Engineer: The target is a reductase from Lactobacillaceae, possibly just one domain of it, and the binder is a nanobody.

Target sequence: MLFKYKDDYQKIVYDLLSLVPNMDKMDRITDEIDWYQDDDSRNFYLWKDQNDNWSGLLGVEDKEQNLLIRRLILVPEMFTLPNCFKMLDELEKIDLGKKIVGSLETAKVCEEWEQAQNE

Starting nanobody: QVQLQESGGGLVQAGGSLRLSCAASRSIDSINSMNWYRQPPGMQRELVATITIYGDTIYADSVKGRFTISRDRARNTVYLQMNSLKPEDTGVYYCNALEYDLRRGRIDLYWGQGTQVTVSS

In silico complex, binder last:
Amino acid sequence: MLFKYKDDYQKIVYDLLSLVPNMDKMDRITDEIDWYQDDDSRNFYLWKDQNDNWSGLLGVEDKEQNLLIRRLILVPEMFTLPNCFKMLDELEKIDLGKKIVGSLETAKVCEEWEQAQNE
Amino acid sequence: QVQLQESGGGLVQAGGSLRLSCAASRSIDSINSMNWYRQPPGMQRELVATITIYGDTIYADSVKGRFTISRDRARNTVYLQMNSLKPEDTGVYYCNALEYDLRRGRIDLYWGQGTQVTVSS
């Protein structure tokens, strides 16, 4: 289930961003959190798994016609294609009417998700 | 970039066993999850089994107790041991890998071409 970022979640977001390669430096993680907070079009969503654990993070930028997925992070034990799809399915329910598109980093998962919906 | 090649499919009678192999073209040590999917005739692909980078395993309810996913890091290969096969297990079985590419900061997704499993009654 997706939860929109609140300041109470900052430590959770910090820990999830630290899973990204080359993001384990404090300055880079703090800079990214600040960058999302500087513009209302950029939002983090946190994902709870079926065991009620914080296991995932979406970084989303709201464009005119698209939702751009800038970050898709899952803890290693949950990093499976079905769980990626669950996160994207839940995001789609939140913002009906905009097309979900991948960034360079997330494009392969987003393309596969789009294909699975047409099958 | 990794290429995945499945093998070990075939025709088997109900109650029989097969062992599928998925050979990777490079080391699988950095791959976050290796998966087996199947596509029954006229249906969507469904997850069968997952092995995570830490070696934890996850199974679909329909195969629990009958199927075992394992891996051999030295051979860059993931296996699916399928026992007590049923006609409902018929389909094309696909190997799949999901990886954070550390150099590019990207999520990479790889699929094999599939191997047919047919279970006759």
């Amino acid at each position: 289930m997706l939860f929109k970022y609140k300041d109470d979640y900052q430590k959770i977001v910090y820990d999830l961003l630290s899973l990204v390669p080359n993001m384990d430096k404090m300055d880079r993680i703090t800079d990214e959190i600040d960058w999302y907070q500087d513009d209302d079009s950029r939002n983090f969503y946190l994902w709870k798994d079926q065991n009620d654990n914080w296991s995932g993070l979406l970084g989303v930028e709201d464009k005119e016609q698209n939702l751009l997925i800038r970050r898709l992070i899952l803890v290693p034990e949950m990093f499976t294609l079905p769980n990626c799809f669950k996160m994207l399915d839940e995001l789609e329910k939140i913002d009906l009417g905009k097309k979900i598109v991948g960034s360079l980093e997330t494009a392969k998962v987003c393309e596969e998700w789009e294909q699975a919906q047409n099958e | 970039q990794v290429q995945l090649q499945e093998s070990g499919g075939g025709l088997v009678q109900a109650g029989g066993s097969l062992r599928l192999s998925c050979a990777a073209s490079r080391s699988i040590d950095s791959i976050n999850s290796m998966n087996w999917y199947r596509q029954p005739p006229g249906m969507q692909r469904e997850l069968v089994a997952t092995i995570t980078i830490y070696g934890d395993t996850i199974y679909a309810d329909s195969v629990k107790g009958r199927f075992t996913i394992s891996r051999d890091r030295a051979r860059n290969t993931v296996y699916l041991q399928m026992n007590s096969l049923k006609p409902e297990d018929t389909g094309v079985y696909y190997c799949n890998a999901l990886e954070y590419d550390l150099r590019r900061g990207r999520i990479d997704l790889y699929w094999g071409q599939g191997t047919q499993v047919t279970v006759s009654s």

Where do they meet?

Analyst: On a patch made mostly of loops and helices. All structures and binding outcomes here are computed estimates, not measurements. Numbering runs sequentially along each chain, without an antibody scheme.

The binder's CDR1 lies against target Phe79 and Thr80, and CDR2 reaches target Pro76. CDR3 covers a largely hydrophobic surface including target Pro21, Leu72, Phe79, Leu81 and Val109, while the framework meets target Pro82, Glu112 and Glu119.

Engineer: The starting design is our incumbent. Binder Asn96 grazes target Leu81, and binder Arg106 rests against target Glu105. Could Asn96Trp with Arg106Leu give a tighter hold?

Analyst: No, a looser hold is predicted, with no reliable placement on the target. Losing a positive charge beside a glutamate may hurt, as may the tryptophan's bulk, but the effects cannot be separated.

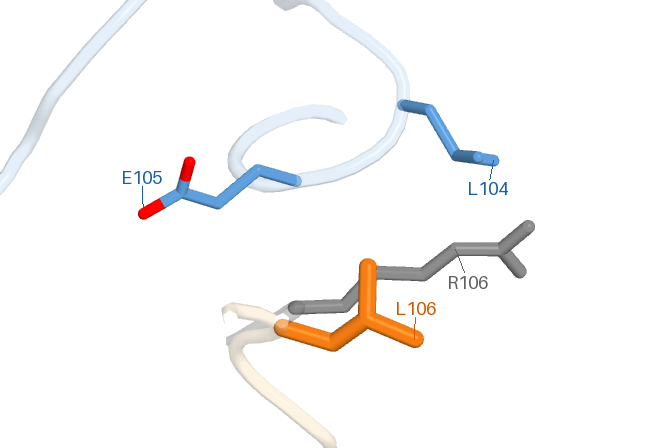
Arg106Leu beside target Leu104 and Glu105, with the old side chain gray, the new one orange and target residues blue. Here and below, any dashes link polar atoms that lie close in one sampled model; the text counts only contacts that most of the models share.

Engineer: In CDR3, Leu109 sits against target Leu81 and Glu112. How does Leu109Tyr look for binding?

Analyst: Poor; predicted binding deteriorates. The mutant has no dependable pose, so I can only infer that leucine fits here better than a larger ring with a polar tip.

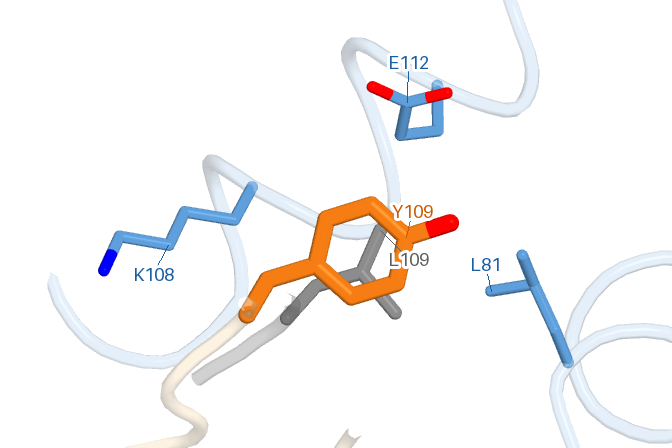
Leu109Tyr with target Leu81, Lys108 and Glu112.

Engineer: Thr50 in CDR2 brushes target Thr80, and Leu102 in CDR3 leans on target Pro21. Evaluate Thr50Val with Leu102Asn: better binder, worse binder, or equivalent?

Analyst: A far better binder by prediction, and the new incumbent. Val50 now nestles against target Thr80, while Asn102 keeps the proline contact. Swapping a hydroxyl for a methyl may improve packing, and asparagine may suit a partly exposed spot. Either edit could be responsible.

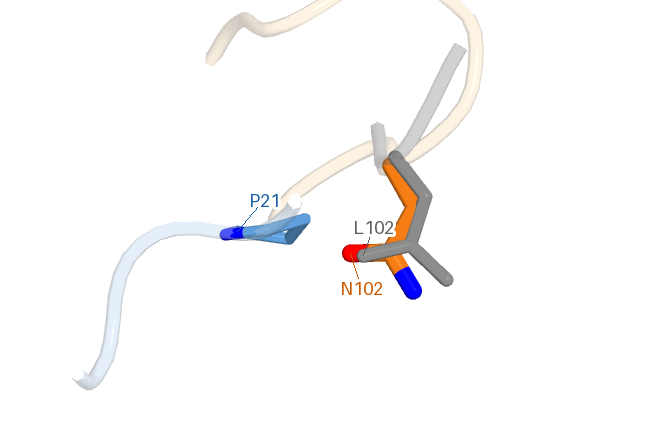
Leu102Asn next to target Pro21.

Engineer: Binder Asn35 skims target Pro82, binder Tyr54 contacts target Pro76 and Glu77, and binder Leu98 covers target Phe79 and Thr80. Is binding preserved, improved, or reduced following Asn35Tyr, Tyr54Ser and Leu98Val?

Analyst: Greatly reduced, in the prediction, and no convincing complex forms. Tyrosine may crowd position 35, though with all three CDRs changed the cause is uncertain.

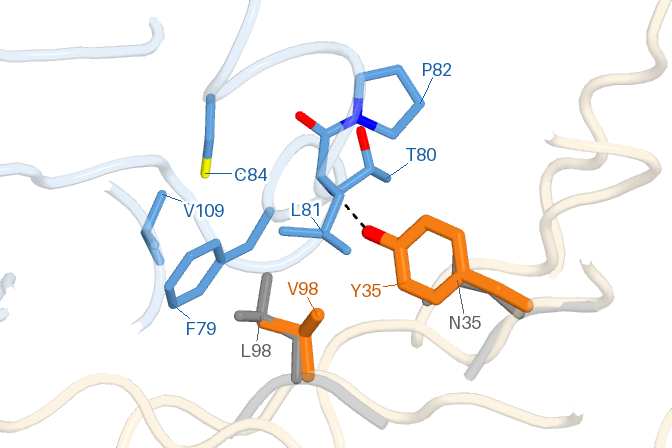
Leu98Val and Asn35Tyr near target Phe79, Thr80, Leu81 and Pro82.

Engineer: The binder's Gly105, in CDR3, only just reaches the target's Glu105. Could Gly105Glu tighten the hold?

Analyst: Yes, a tighter hold is predicted, and the edit joins the incumbent. The new glutamate merely grazes target Asn22, Arg28 and Glu105. Nearby, binder Arg106 gains contact with target Leu104, and binder Leu109 with target Lys108, so the benefit may come indirectly from how the loop settles.

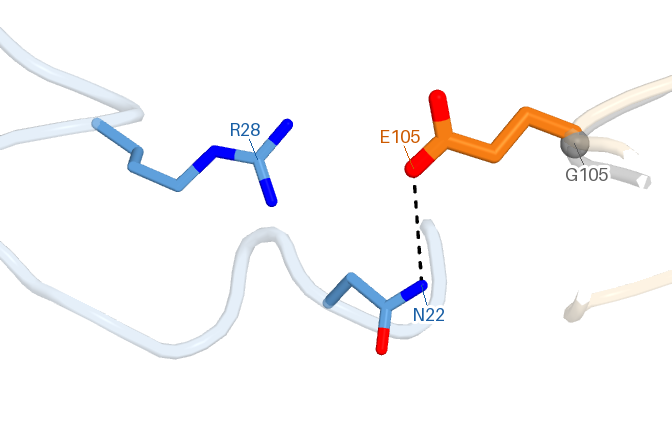
Gly105Glu with target Asn22 and Arg28.

Engineer: Asn32 in CDR1 lies against target Phe79. How does Asn32Ile look?

Analyst: Very poor; modelled binding deteriorates sharply. Isoleucine still touches Phe79, but binder Ile53 loses target Pro76, and binder Leu109 loses target Lys108. Asparagine's polar amide may support a loop shape that a branched hydrocarbon disturbs.

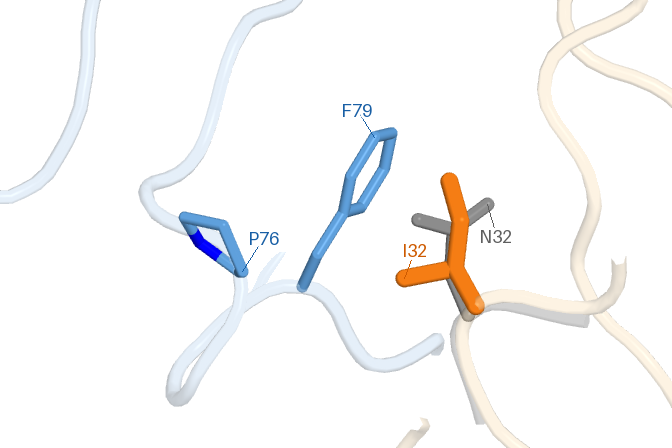
Asn32Ile beside target Pro76 and Phe79.

Engineer: Tyr100 in CDR3 contacts target Val20, Pro21 and Glu105. Does Tyr100Asn make a better, worse or equivalent binder?

Analyst: A far worse one, as computed. The nanobody docks differently, with Asn100 against target Asn53 and hydrogen-bonded to the backbone of target Trp54. The broad ring probably helps anchor the original arrangement in a way a small amide cannot.

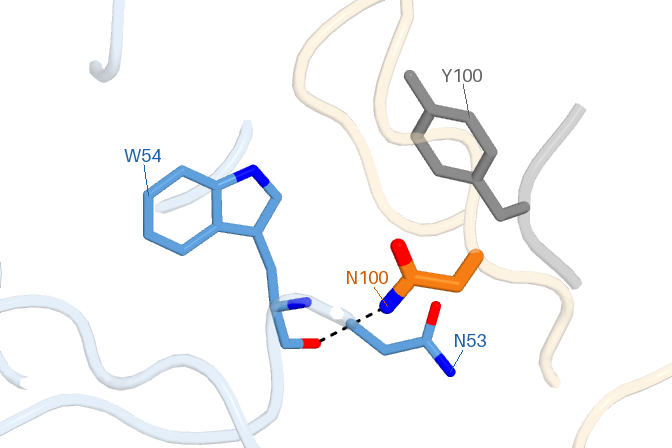
Tyr100Asn near target Asn53 and Trp54, with the old binder laid onto the new pose.

Engineer: So the incumbent keeps Tyr100 on that patch, and its Leu109 touches target Leu81, Lys108 and Glu112. Is binding preserved, improved, or reduced following Tyr100Gln and Leu109Gln?

Analyst: Predicted binding is reduced, and the pose changes again. Gln100 meets target Asn53 and Trp54, hydrogen-bonding to the latter's backbone, while Gln109 lands on target Leu19. Polar amides likely substitute poorly for the lost hydrophobic surfaces.

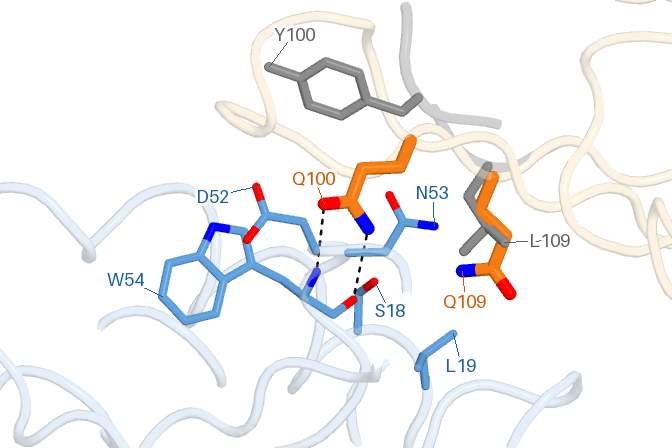
Tyr100Gln and Leu109Gln near target Leu19, Asn53 and Trp54, with the old binder laid onto the new pose.

Engineer: Binder Val50 rests on target Thr80, and Leu109 has those same partners. Could Val50Ile with Leu109Phe give a tighter hold?

Analyst: No, a much looser hold is expected. Ile50 adds target Pro82, and Phe109 adds target Val109 and a backbone hydrogen bond to target Lys108. However, framework Leu47 loses target Pro82, and framework Trp111 loses target Glu112. The larger side chains seem to gain contacts at their neighbours' expense.

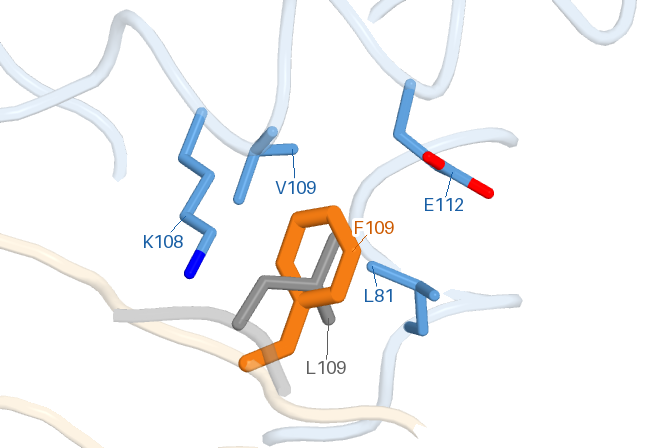
Leu109Phe among target Leu81, Lys108, Val109 and Glu112.

Engineer: In CDR3, Leu98 covers target Phe79 and Thr80, while Tyr100 and Asn102 share target Pro21. How do Leu98Trp, Tyr100Trp and Asn102Ser look together?

Analyst: Very poor; computed binding falls steeply, and no trustworthy pose emerges. The tryptophans may be too bulky for this surface, although the serine could also contribute.

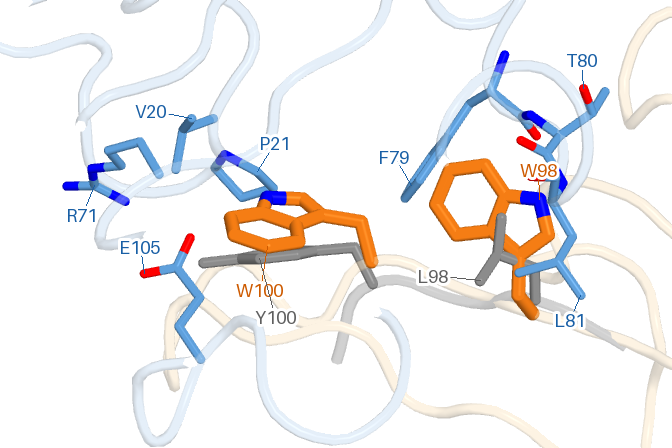
Leu98Trp and Tyr100Trp laid onto the earlier design's pose, near target Val20, Pro21, Phe79 and Thr80.

Engineer: Binder Ser33 hydrogen-bonds to the backbone of target Phe79 and touches target Thr80. Binder Ile53 meets target Pro76, and binder Leu109 still lies by target Leu81. Evaluate Ser33Arg, Ile53Arg and Leu109Phe: better, worse, or equivalent?

Analyst: A much worse binder in the prediction, with no settled position. A long arginine probably cannot reproduce serine's close hydrogen bond, but the other edits may share the blame.

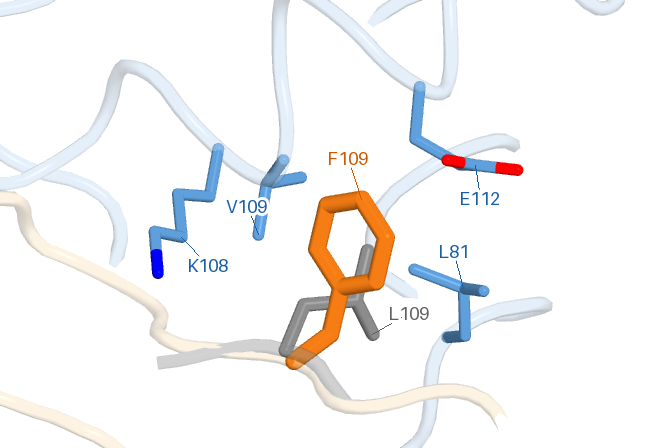
Leu109Phe laid onto the earlier design's pose, with target Leu81, Lys108, Val109 and Glu112.

Engineer: Tyr54 in CDR2 lies on target Pro76 and Glu77, while binder Ile58 and Glu99 have no consistent target contact. Is binding preserved, improved, or reduced following Tyr54Thr, Ile58Glu and Glu99Leu?

Analyst: Improved, by prediction, so this mutant becomes the incumbent. Thr54 keeps the tyrosine's partners, and Glu58 forms a salt bridge with target Lys86. Leu99 makes no lasting contact, and binder Ile53 loses target Pro76. The new charge pair is a plausible reason, though it is not isolated.

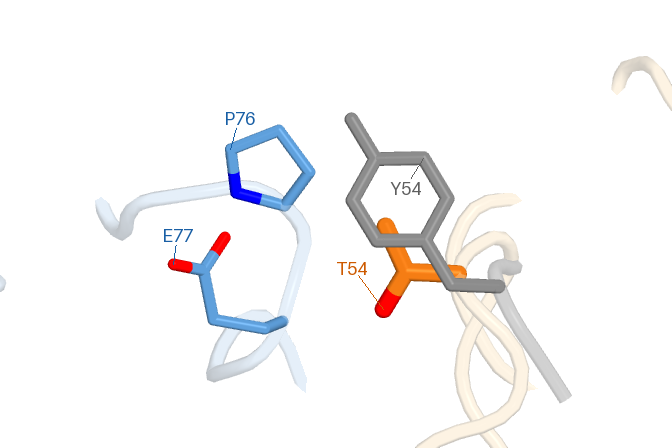
Tyr54Thr beside target Pro76 and Glu77.

Engineer: Binder Asp56 grazes target Glu77, and binder Arg106 contacts target Leu104 and Glu105. Binder Ile107 sits among target Leu72, Phe79 and Val109, with a backbone-to-backbone hydrogen bond to target Glu105. Could Asp56Glu, Arg106Ile and Ile107Lys tighten the hold?

Analyst: No, the predicted hold is far looser, without a credible docking. Putting lysine's charge into a hydrophobic cluster is my main suspect, but the accompanying edits may matter too.

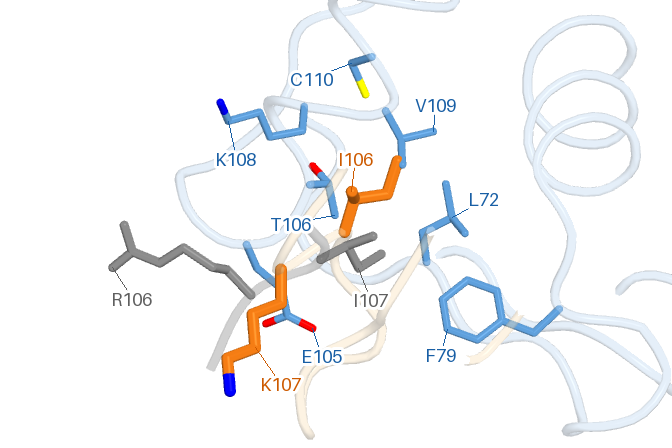
Arg106Ile and Ile107Lys laid onto the earlier design's pose, near target Leu72, Phe79, Glu105 and Val109.

Engineer: Binder Tyr100 now touches target Pro21 and Glu105, and the binder's own Glu105 brushes target Asn22 and Glu105. How does Tyr100Gln with Glu105Arg look?

Analyst: Very poor; modelled binding drops a long way, and the nanobody shifts. Gln100 touches target Asn53 and hydrogen-bonds to target Glu77. Arg105 forms a salt bridge with target Asp8, lies against target Tyr9 and Trp54, and pairs backbones with target Ile12. These contacts apparently cannot make up for the original fit, which again seems to depend on tyrosine.

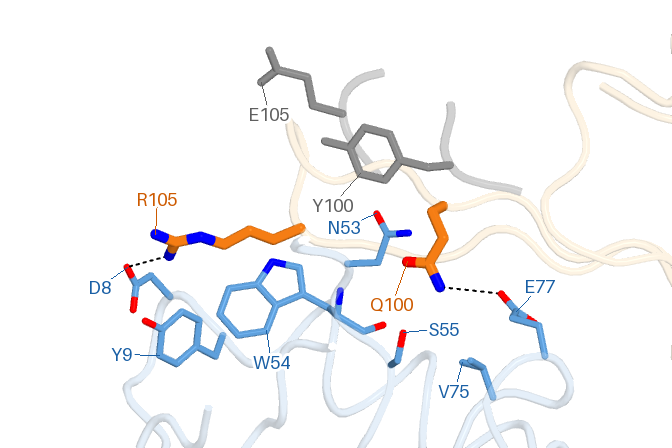
Tyr100Gln and Glu105Arg near target Asp8, Tyr9, Asn53, Trp54 and Glu77, with the old binder laid onto the new pose.

Engineer: Binder Ser33 bonds to the target's Phe79 backbone. Binder Asn35 lightly touches target Thr80, Leu81 and Pro82, and binder Asp108 skims target Lys108. Evaluate Ser33Arg, Asn35Ala and Asp108Gln: better, worse, or equivalent?

Analyst: Far worse, as predicted, with no clear bound arrangement. Suspicion returns to arginine at 33, though it never appears alone, and removing a negative charge near the lysine could also cost something.

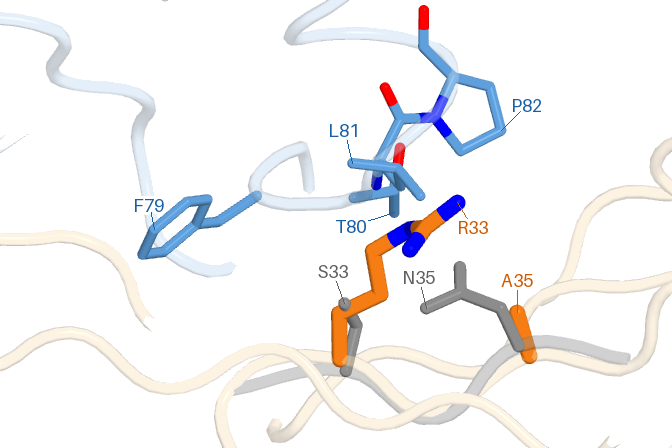
Ser33Arg and Asn35Ala laid onto the earlier design's pose, with target Phe79, Thr80, Leu81 and Pro82.

Engineer: Binder Leu98 rests on target Phe79 and Thr80. Is binding preserved, improved, or reduced following Leu98Val alone?

Analyst: Preserved, according to the prediction, so the incumbent keeps leucine. Val98 retains target Phe79 and trades Thr80 for Leu81. Binder Val50 gains target Pro82, and binder Trp111 gains target Leu81, perhaps compensating for the shorter side chain. This suggests that Asn35Tyr or Tyr54Ser drove the earlier loss, although the background differs.

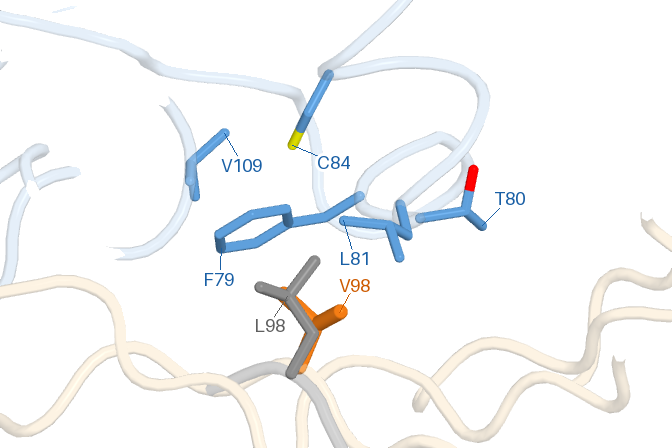
Leu98Val among target Phe79, Thr80, Leu81, Cys84 and Val109.

Engineer: Which design comes out best overall?

Analyst: The one carrying Thr50Val, Tyr54Thr, Ile58Glu, Glu99Leu, Leu102Asn and Gly105Glu. It is predicted to bind far better than the start, with a confidently modelled interface.

Its sequence: QVQLQESGGGLVQAGGSLRLSCAASRSIDSINSMNWYRQPPGMQRELVAVITITGDTEYADSVKGRFTISRDRARNTVYLQMNSLKPEDTGVYYCNALLYDNRRERIDLYWGQGTQVTVSS

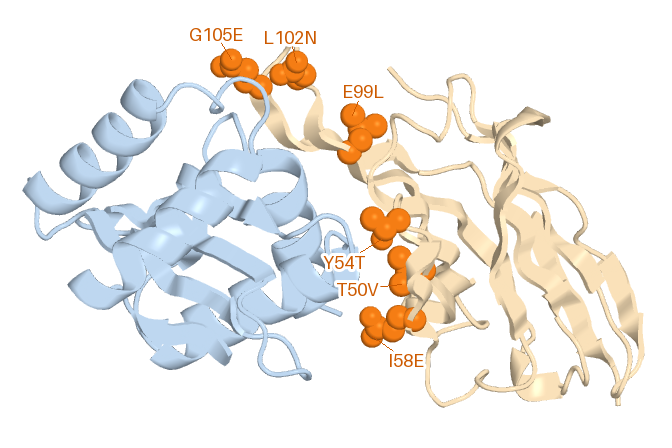
The whole final complex, with the target pale blue, the binder pale orange and side chains that differ from the start as orange spheres.

Engineer: What does this target want from a binder?

Analyst: The predictions favor moderately sized aliphatic side chains around target Phe79 and Leu81: binder Ile107, Leu109, and leucine or valine at 98. They favor small polar residues in CDR1, with Asn32 against target Phe79 and Ser33 bonding to its backbone, and the ring of binder Tyr100 on target Pro21. The best design also keeps binder Arg106 by target Glu105 and Trp111 on target Glu112.

Around that core, they favor binder Glu105, Val50 together with Asn102, and Glu58 facing target Lys86 in company with Thr54 and Leu99.

They argue against isoleucine at binder position 32, amides at 100 and aromatic rings at 109. Less certainly, because those edits come in groups, they discourage positive charges at 33 and 107 and extra bulk at 35, 50 and 98.